A nanobody against a Bacteroidota addiction module antitoxin

Target antitoxin: MMNEDDESQEFLYTIIPTSIYKKELKKYKKQPKKFDKIEKIVQILMEKGSEGIPFDRYPHLLTGNYKGCMECHIEPDLLLIWKQYEEEKLIILNRVGTHSELFN

Starting nanobody: QVQLQESGGGLVQPGGSLRLSCAASGSILGNQIKGWYRQAPGKQREPVAISLSEGDIFYAEPVKGRFTISRDNAQNKVYLQMNSLKPEDTAVYYCWLDDIRLSSSSWGQGTQVTVSS

Predicted starting complex, target first:
Amino acid sequence: MMNEDDESQEFLYTIIPTSIYKKELKKYKKQPKKFDKIEKIVQILMEKGSEGIPFDRYPHLLTGNYKGCMECHIEPDLLLIWKQYEEEKLIILNRVGTHSELFN
Amino acid sequence: QVQLQESGGGLVQPGGSLRLSCAASGSILGNQIKGWYRQAPGKQREPVAISLSEGDIFYAEPVKGRFTISRDNAQNKVYLQMNSLKPEDTAVYYCWLDDIRLSSSSWGQGTQVTVSS
């Protein structure tokens, strides 16, 4: 039986993917290992936000066109870019892809 | 900073409709994220409807199909059309806007919506 008072607390943040994120994610749905890694990081974001991302994934703030967004490495050349609104308890998933796809 | 002022709240019977309006003191642009939150007594503030940059729209599951967010950039307004209202929709509704370009966000003062017979 599900604990009614803990359901909302298991997911601290509302996750909203952008249209471009959804489009980029589609190609990884055919690559189960990469897709699973992406989904695990997204689950951490939903439960704990940016603070939950392991240090070895190199979470950090971006500048320029992505000012205010965070990035981490799902693999050495597979990145996730999001923006966290702490007061609003909102995370917007902006992009997922390789360095070349996201920055060139 | 953009200042936001909500209007259109009130008391309505179950099944009724209300249209919330949020007036902004500055321009509402397509590159801004904007929307509506609500907070019921004793609960955390939660998103209801969010219009993302480039026009993607998020609706919370309890309101899908009943609520519609829209905007009028010429009048600097954001709207929430609320149909088929239920007692569980009773809350203070807040307009919210984030200007990605300015790295700033704003909240309105809130407008009370009460759904009760």

The site centers on the target's strand residues Thr14, Ile16, Lys83, Tyr85, Leu90 and Ile92, bordered by Thr18 in a loop and by Ser19 and Glu88 in helices. Numbering runs sequentially along each chain, not by an antibody scheme. All structures and binding changes here come from computational modelling, not measurement. Each variant alters the nanobody and is compared with the current lead, initially the starting design.

What does F58W/L102R do, given that Phe58 in CDR2 packs against target Thr14 and Ile16, while Leu102 in CDR3 has no steady contact?

Prediction: The pair stabilizes the complex and becomes the current lead. Trp58 keeps both partners, and Arg102 finds none. The larger ring may cover the strand better, but neither change is tested alone.

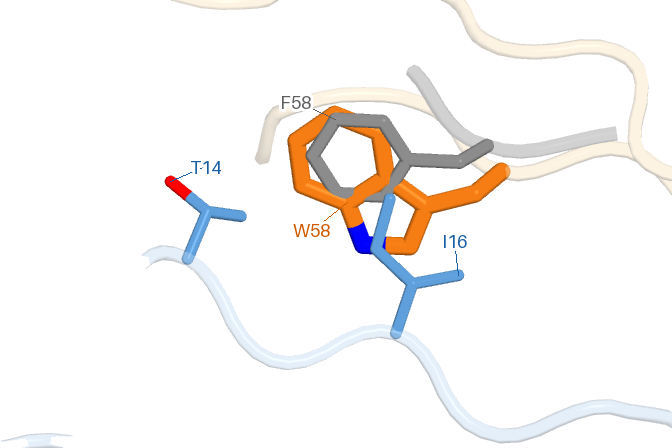
F58W beside target Thr14 and Ile16, with the old side chain gray, the new one orange and target residues blue. Only one of the repeated predictions is pictured each time, with dashes for its possible hydrogen bonds; the discussion ignores those that don't recur across predictions.

How does G55D fare, at a CDR2 glycine with no lasting target contact?

Prediction: Stability is essentially unchanged, and the lead stays. Asp55 also finds no partner, so its charge probably has little to act on.

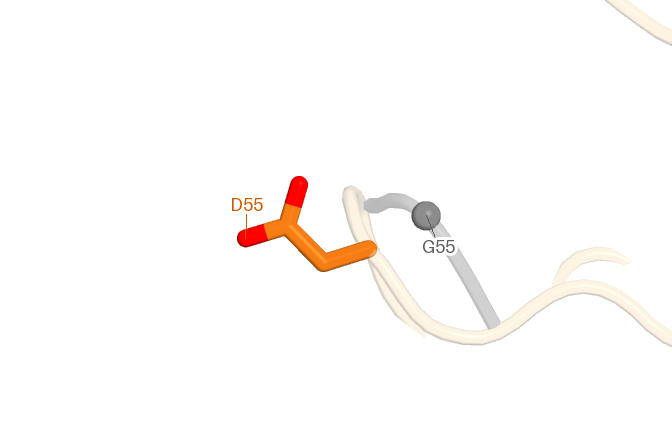
G55D, with no target residue close enough to draw.

Asp98 in CDR3 forms a salt bridge with target Lys83, and hydrogen-bonds to and packs against Tyr85. What follows from D98W?

Prediction: The change destabilizes the complex. Trp98 still lies against Tyr85 but loses both polar links, and nearby packing rearranges. A ring apparently cannot replace a carboxylate facing a lysine and a hydroxyl.

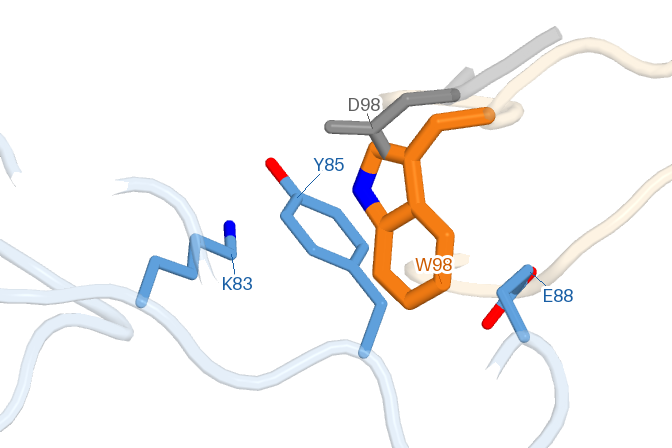
D98W with target Lys83, Tyr85 and Glu88.

What about D56E/W96D/D98T/S105R? Asp56 hydrogen-bonds to target Ser19, Trp96 packs on Tyr85, Glu88 and Leu90, Asp98 pairs with Lys83, and Ser105, like Trp96, hydrogen-bonds to Glu88.

Prediction: The complex is strongly destabilized, and no reliable binding arrangement emerges. Trading a large ring for an acid near target Glu88 could contribute, as could losing the salt bridge.

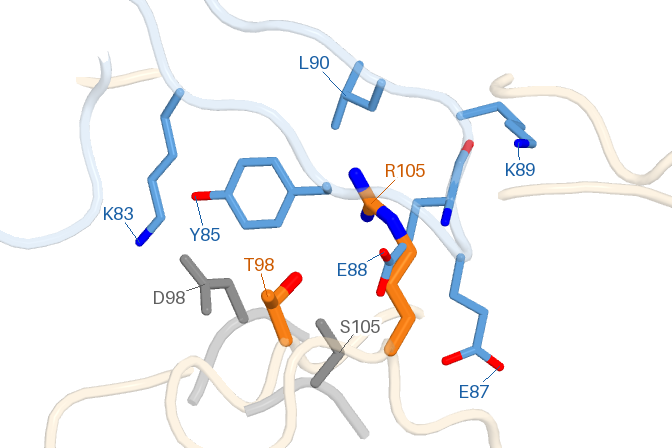
S105R and D98T laid onto the lead's pose, near target Lys83, Tyr85 and Glu88.

How does I33L/D56T/W58M/W96F compare? Ile33 in CDR1 touches target Tyr85, Asp56 bonds to Ser19, Trp58 covers Thr14 and Ile16, and Trp96 spans Tyr85, Glu88 and Leu90.

Prediction: It greatly destabilizes the complex, and the nanobody shifts. Leu33 reaches target Tyr85 and Ile92, and Met58 keeps its partners, but Thr56 only skims the Ser19 region and Phe96 merely grazes Glu88. Lost packing and hydrogen bonds are plausible causes.

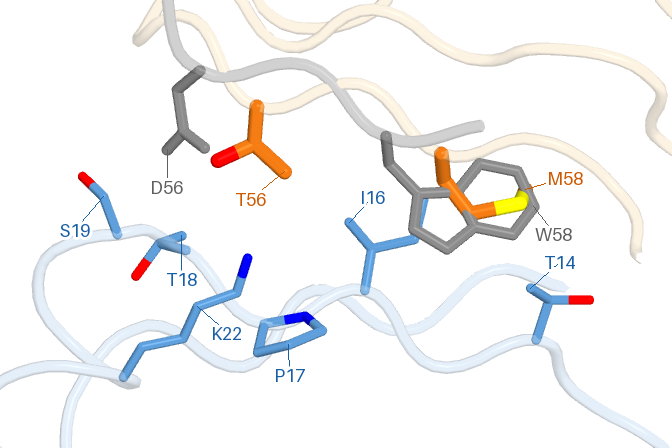
D56T and W58M along the target from Thr14 to Lys22.

Ile50 rests on target Ile16, and Ser105 hydrogen-bonds to Glu88. What does I50S/S105M bring?

Prediction: Stability falls sharply, with no dependable placement on the target. Serine may leave a gap over Ile16, and methionine lacks the hydroxyl that met Glu88; their shares cannot be separated.

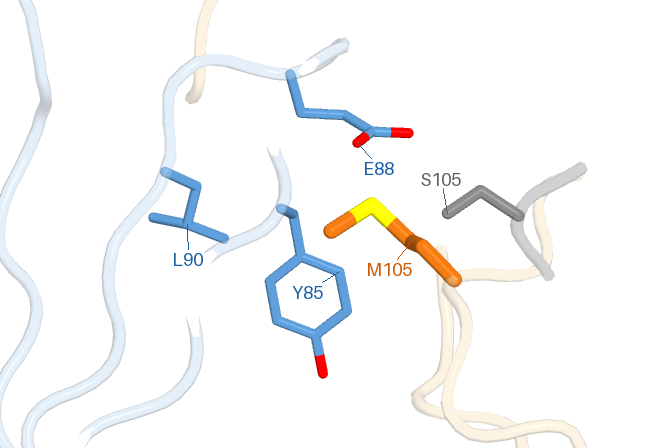
S105M near target Tyr85, Glu88 and Leu90.

What happens with L52F/W58P/D98T/S105Y? Leu52 touches target Ile16, Thr18 and Ile92, Trp58 covers Thr14 and Ile16, Asp98 links Lys83 and Tyr85, and Ser105 meets Glu88.

Prediction: The set heavily destabilizes the complex, leaving its geometry uncertain. Proline may distort the nanobody's strand while removing a broad ring, and threonine cannot form the salt bridge.

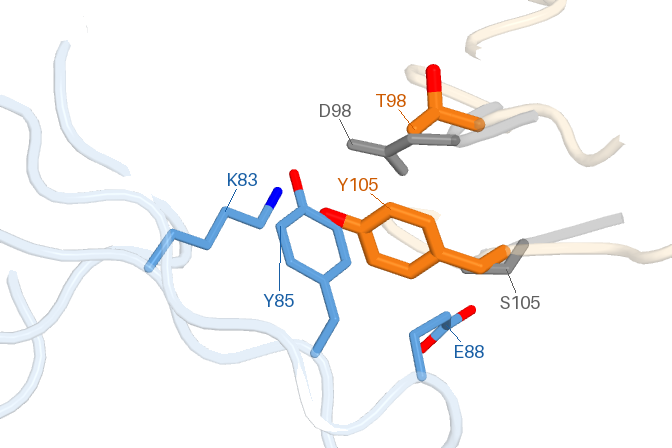
S105Y and D98T laid onto the lead's pose, with target Lys83, Tyr85 and Glu88.

Trp58 lies across target Thr14 and Ile16. How does W58Y compare?

Prediction: Tyrosine destabilizes the complex. It keeps the same partners, and binder Ile50 even gains target Leu90, so the contacts do not explain the loss. Tryptophan's broader surface may simply fit better.

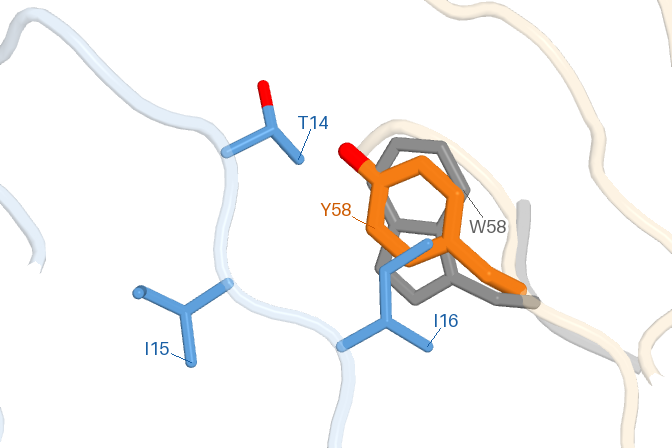
W58Y against target Thr14, Ile15 and Ile16.

What does K34V do, where Lys34 in CDR1 has no steady target contact?

Prediction: It stabilizes the complex and is carried forward in the lead. Val34 has no steady contact either, so any explanation is indirect. Valine favors strands and might steady the nanobody beside residue 33.

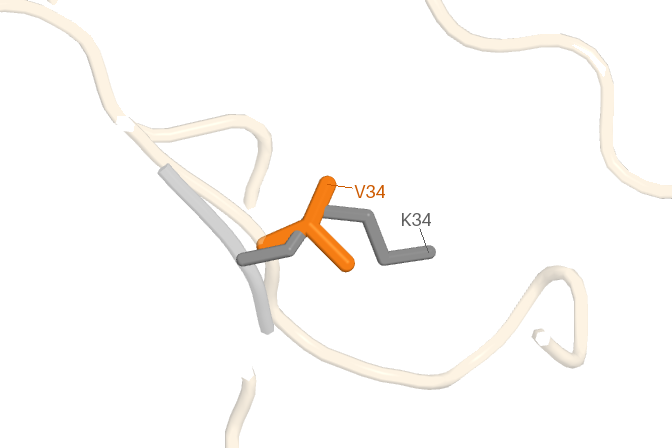
K34V, with no target residue near enough to show.

How does I50M/L52Y/D56G/W96F fare? Ile50 and Leu52 share target Ile16, Leu52 also reaches Thr18 and Ile92, Asp56 bonds to Ser19, and Trp96 meets Tyr85, Glu88 and Leu90.

Prediction: A large destabilization results, without a trustworthy pose. Tyrosine might crowd the Ile16 patch, while phenylalanine lacks the ring NH that lets tryptophan bond to Glu88.

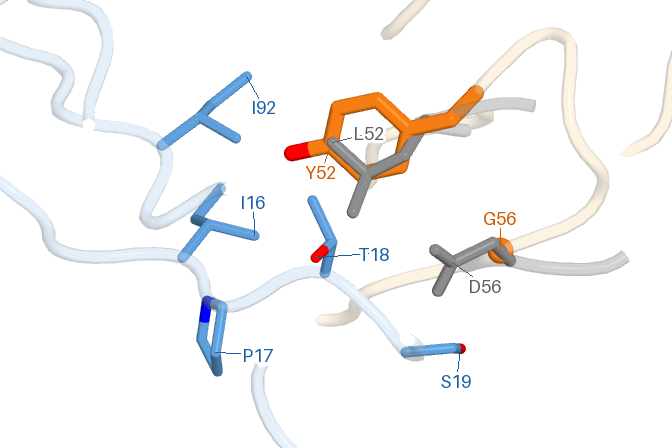
L52Y and D56G laid onto the lead's pose, near target Ile16, Thr18, Ser19 and Ile92.

And L52S/D56E, replacing the leucine on target Ile16, Thr18 and Ile92 and the aspartate bonded to Ser19?

Prediction: The complex is much less stable, and the model cannot settle on an arrangement. Serine probably gives up hydrophobic cover, though the longer acid may also fit poorly.

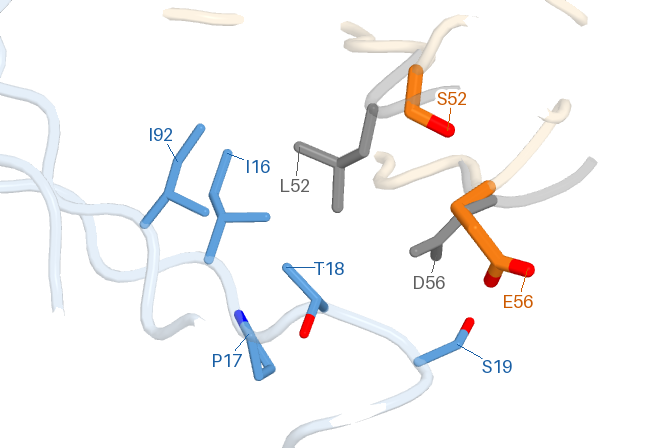
D56E and L52S laid onto the lead's pose, near target Ile16, Thr18, Ser19 and Ile92.

What comes of Q32N/I33Y/R101A/S105V? Gln32 and Arg101 have no steady partners, Ile33 only brushes target Tyr85 and Ile92, and Ser105 hydrogen-bonds to Glu88.

Prediction: Together they stabilize the complex, and this variant takes the lead. Tyr33 packs on target Ile92 and hydrogen-bonds to Asn94, Val105 rests on Tyr85, Ala101 grazes Lys67, and Asn32 stays free. Binder Ser103 now touches target Lys67 and bonds to Lys83, while binder Pro47 leaves Thr14. The wider interface probably helps, but no single change can be credited.

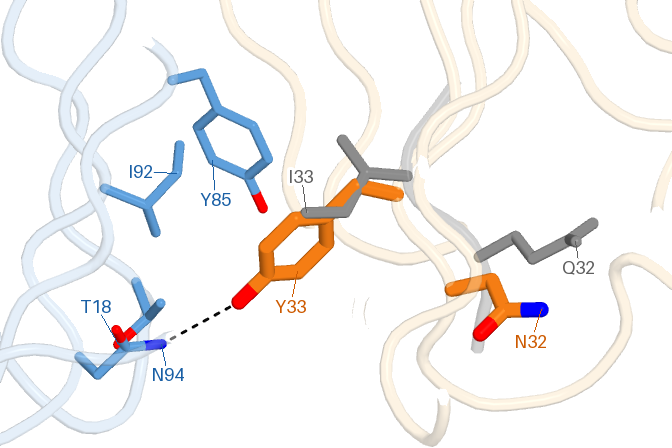
I33Y and Q32N with target Thr18, Tyr85, Ile92 and Asn94.

What is the effect of L52S/D56T/W58H/W96Y? Leu52 and Trp58 cover target Thr14, Ile16 and Thr18 between them, Asp56 bonds to Ser19, and Trp96 spans Tyr85, Glu88 and Leu90.

Prediction: These changes severely destabilize the complex, and no convincing pose is found. Smaller, more polar side chains at 52, 58 and 96 likely strip packing from both sides of the site.

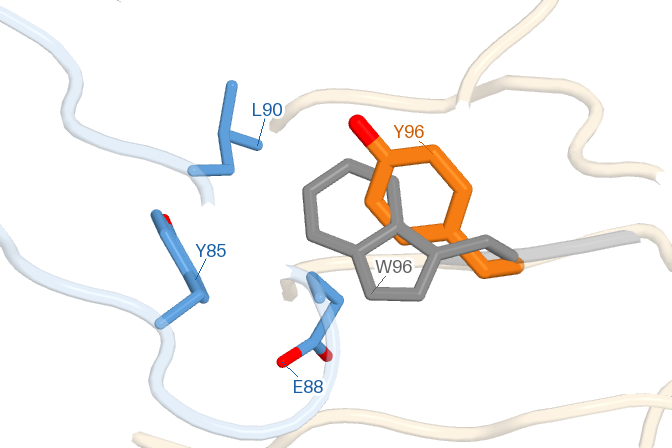
W96Y laid onto the lead's pose, with target Tyr85, Glu88 and Leu90.

How about L52F/D98T/I100T/R102L? Leu52 sits on target Ile16 and Thr18, Asp98 links Lys83 and Tyr85, Ile100 brushes Tyr85, and Arg102 brushes Lys67.

Prediction: Stability drops steeply. Phe52 adds target Ile92 and the Leu102 backbone bonds to Lys83 and Tyr85, but Thr98 retains only packing on Tyr85 and Thr100 has no steady partner. Binder Trp96 also loses Tyr85 and Glu88. The new contacts apparently cannot offset the disruption around 96 and 98.

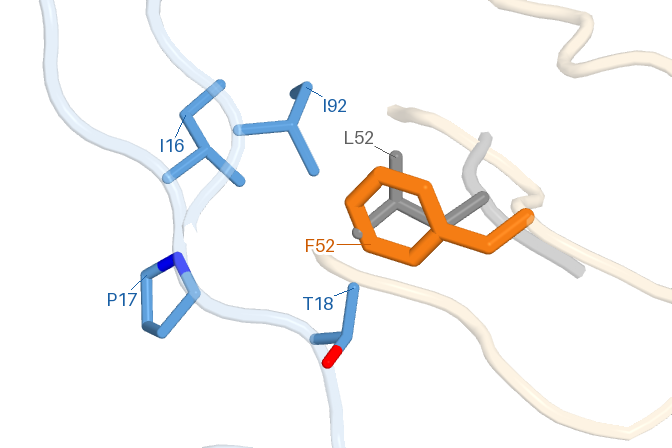
L52F with target Ile16, Pro17, Thr18 and Ile92.

What does I50L do to a residue that packs on target Ile16?

Prediction: Stability stays about level, and the lead is kept. Leu50 holds Ile16 and adds target Leu90, while binder Tyr33 gains Tyr85. Either branched hydrophobic side chain seems to suit this spot.

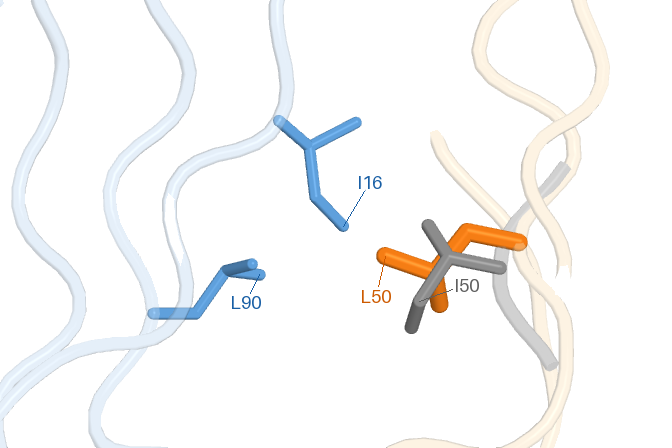
I50L beside target Ile16 and Leu90.

Asp56 hydrogen-bonds to the side chain and backbone of target Ser19. What happens with D56V?

Prediction: The complex is about as stable as before, so the lead stands. Val56 packs on Ser19, binder Glu54 takes over the backbone bond, and binder Tyr33 loses its bond to target Asn94. Packing and a helpful neighbor may compensate, so losing Asp56 need not explain the earlier declines.

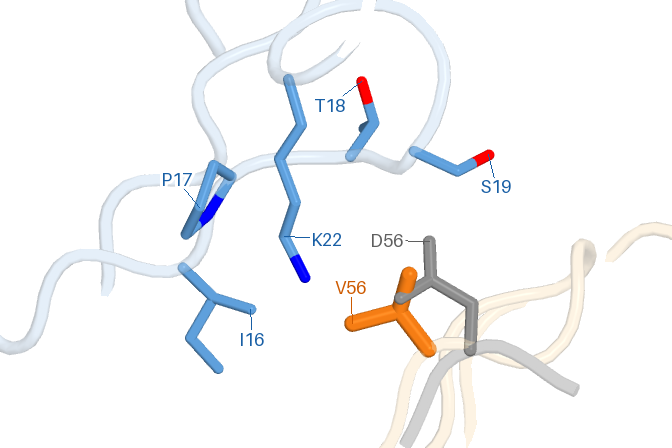
D56V near target Thr18, Ser19 and Lys22.

How does R102Y fare, where Arg102 only grazes target Lys67?

Prediction: It neither stabilizes nor destabilizes the complex appreciably, and is not kept. Tyr102 grazes the same lysine, suggesting that this side chain is peripheral.

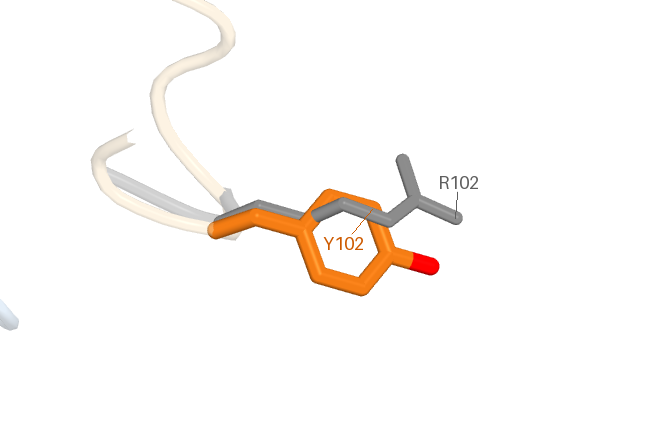
R102Y, with no target residue within drawing range.

What does Y33G/R102Y/S103G/V105Y do? Tyr33 engages target Ile92 and Asn94, Arg102 and Ser103 meet Lys67, Ser103 also bonds to Lys83, and Val105 rests on Tyr85.

Prediction: The complex is strongly destabilized, with no reliable pose. R102Y alone is neutral, so suspicion falls on the glycines, which remove contacting side chains, and on the added bulk at 105.

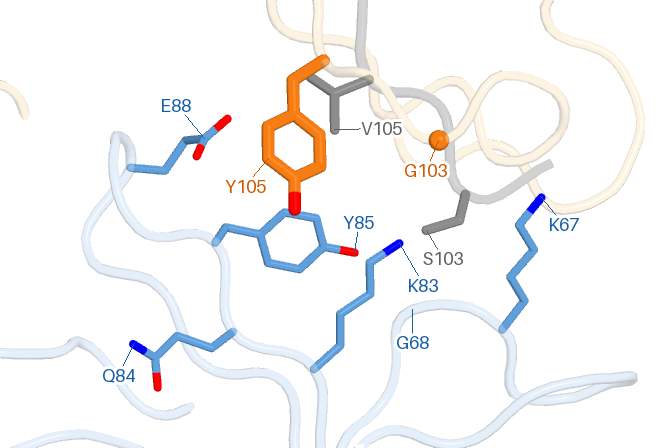
V105Y and S103G near target Lys67, Lys83, Tyr85 and Glu88.

The best design overall carries Q32N/I33Y/K34V/F58W/R101A/L102R/S105V. It is predicted to form a far more stable complex than the start, with a confidently modelled interface.

Final nanobody: QVQLQESGGGLVQPGGSLRLSCAASGSILGNNYVGWYRQAPGKQREPVAISLSEGDIWYAEPVKGRFTISRDNAQNKVYLQMNSLKPEDTAVYYCWLDDIARSSVSWGQGTQVTVSS

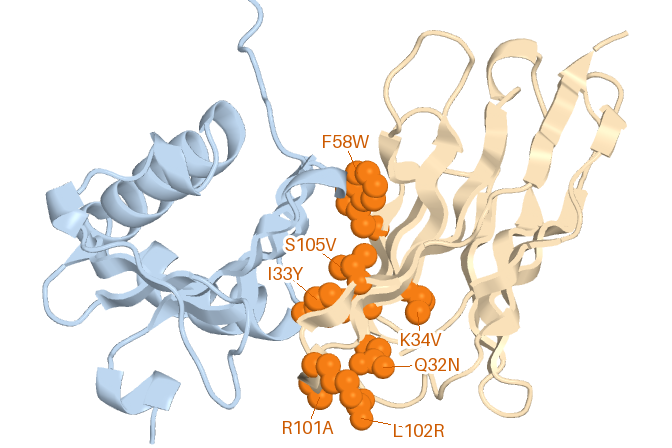
The final complex, with the target pale blue, the nanobody pale orange and side chains that differ from the start as orange spheres.

For this target, the predictions favor hydrophobic cover around Ile16: isoleucine or leucine at binder position 50, leucine at 52, and tryptophan rather than tyrosine at 58. Across the site, they favor binder Trp96 against target Tyr85, Glu88 and Leu90, and binder Asp98 facing Lys83 and Tyr85. Framework Tyr37 and Trp107 also pack on target Glu88 but are never varied.

Binder Tyr33, reaching target Ile92 and Asn94, and Val105, on Tyr85, are favored as part of a group, with Ser103 meeting Lys83. Valine at 34 helps without steady contact. Positions 55, 56 and 102 tolerate the single changes tried. The predictions argue against a bulky ring at 98, and against replacing several contact residues at once in ways that shrink 50, 52 or 96 or remove the acid at 98.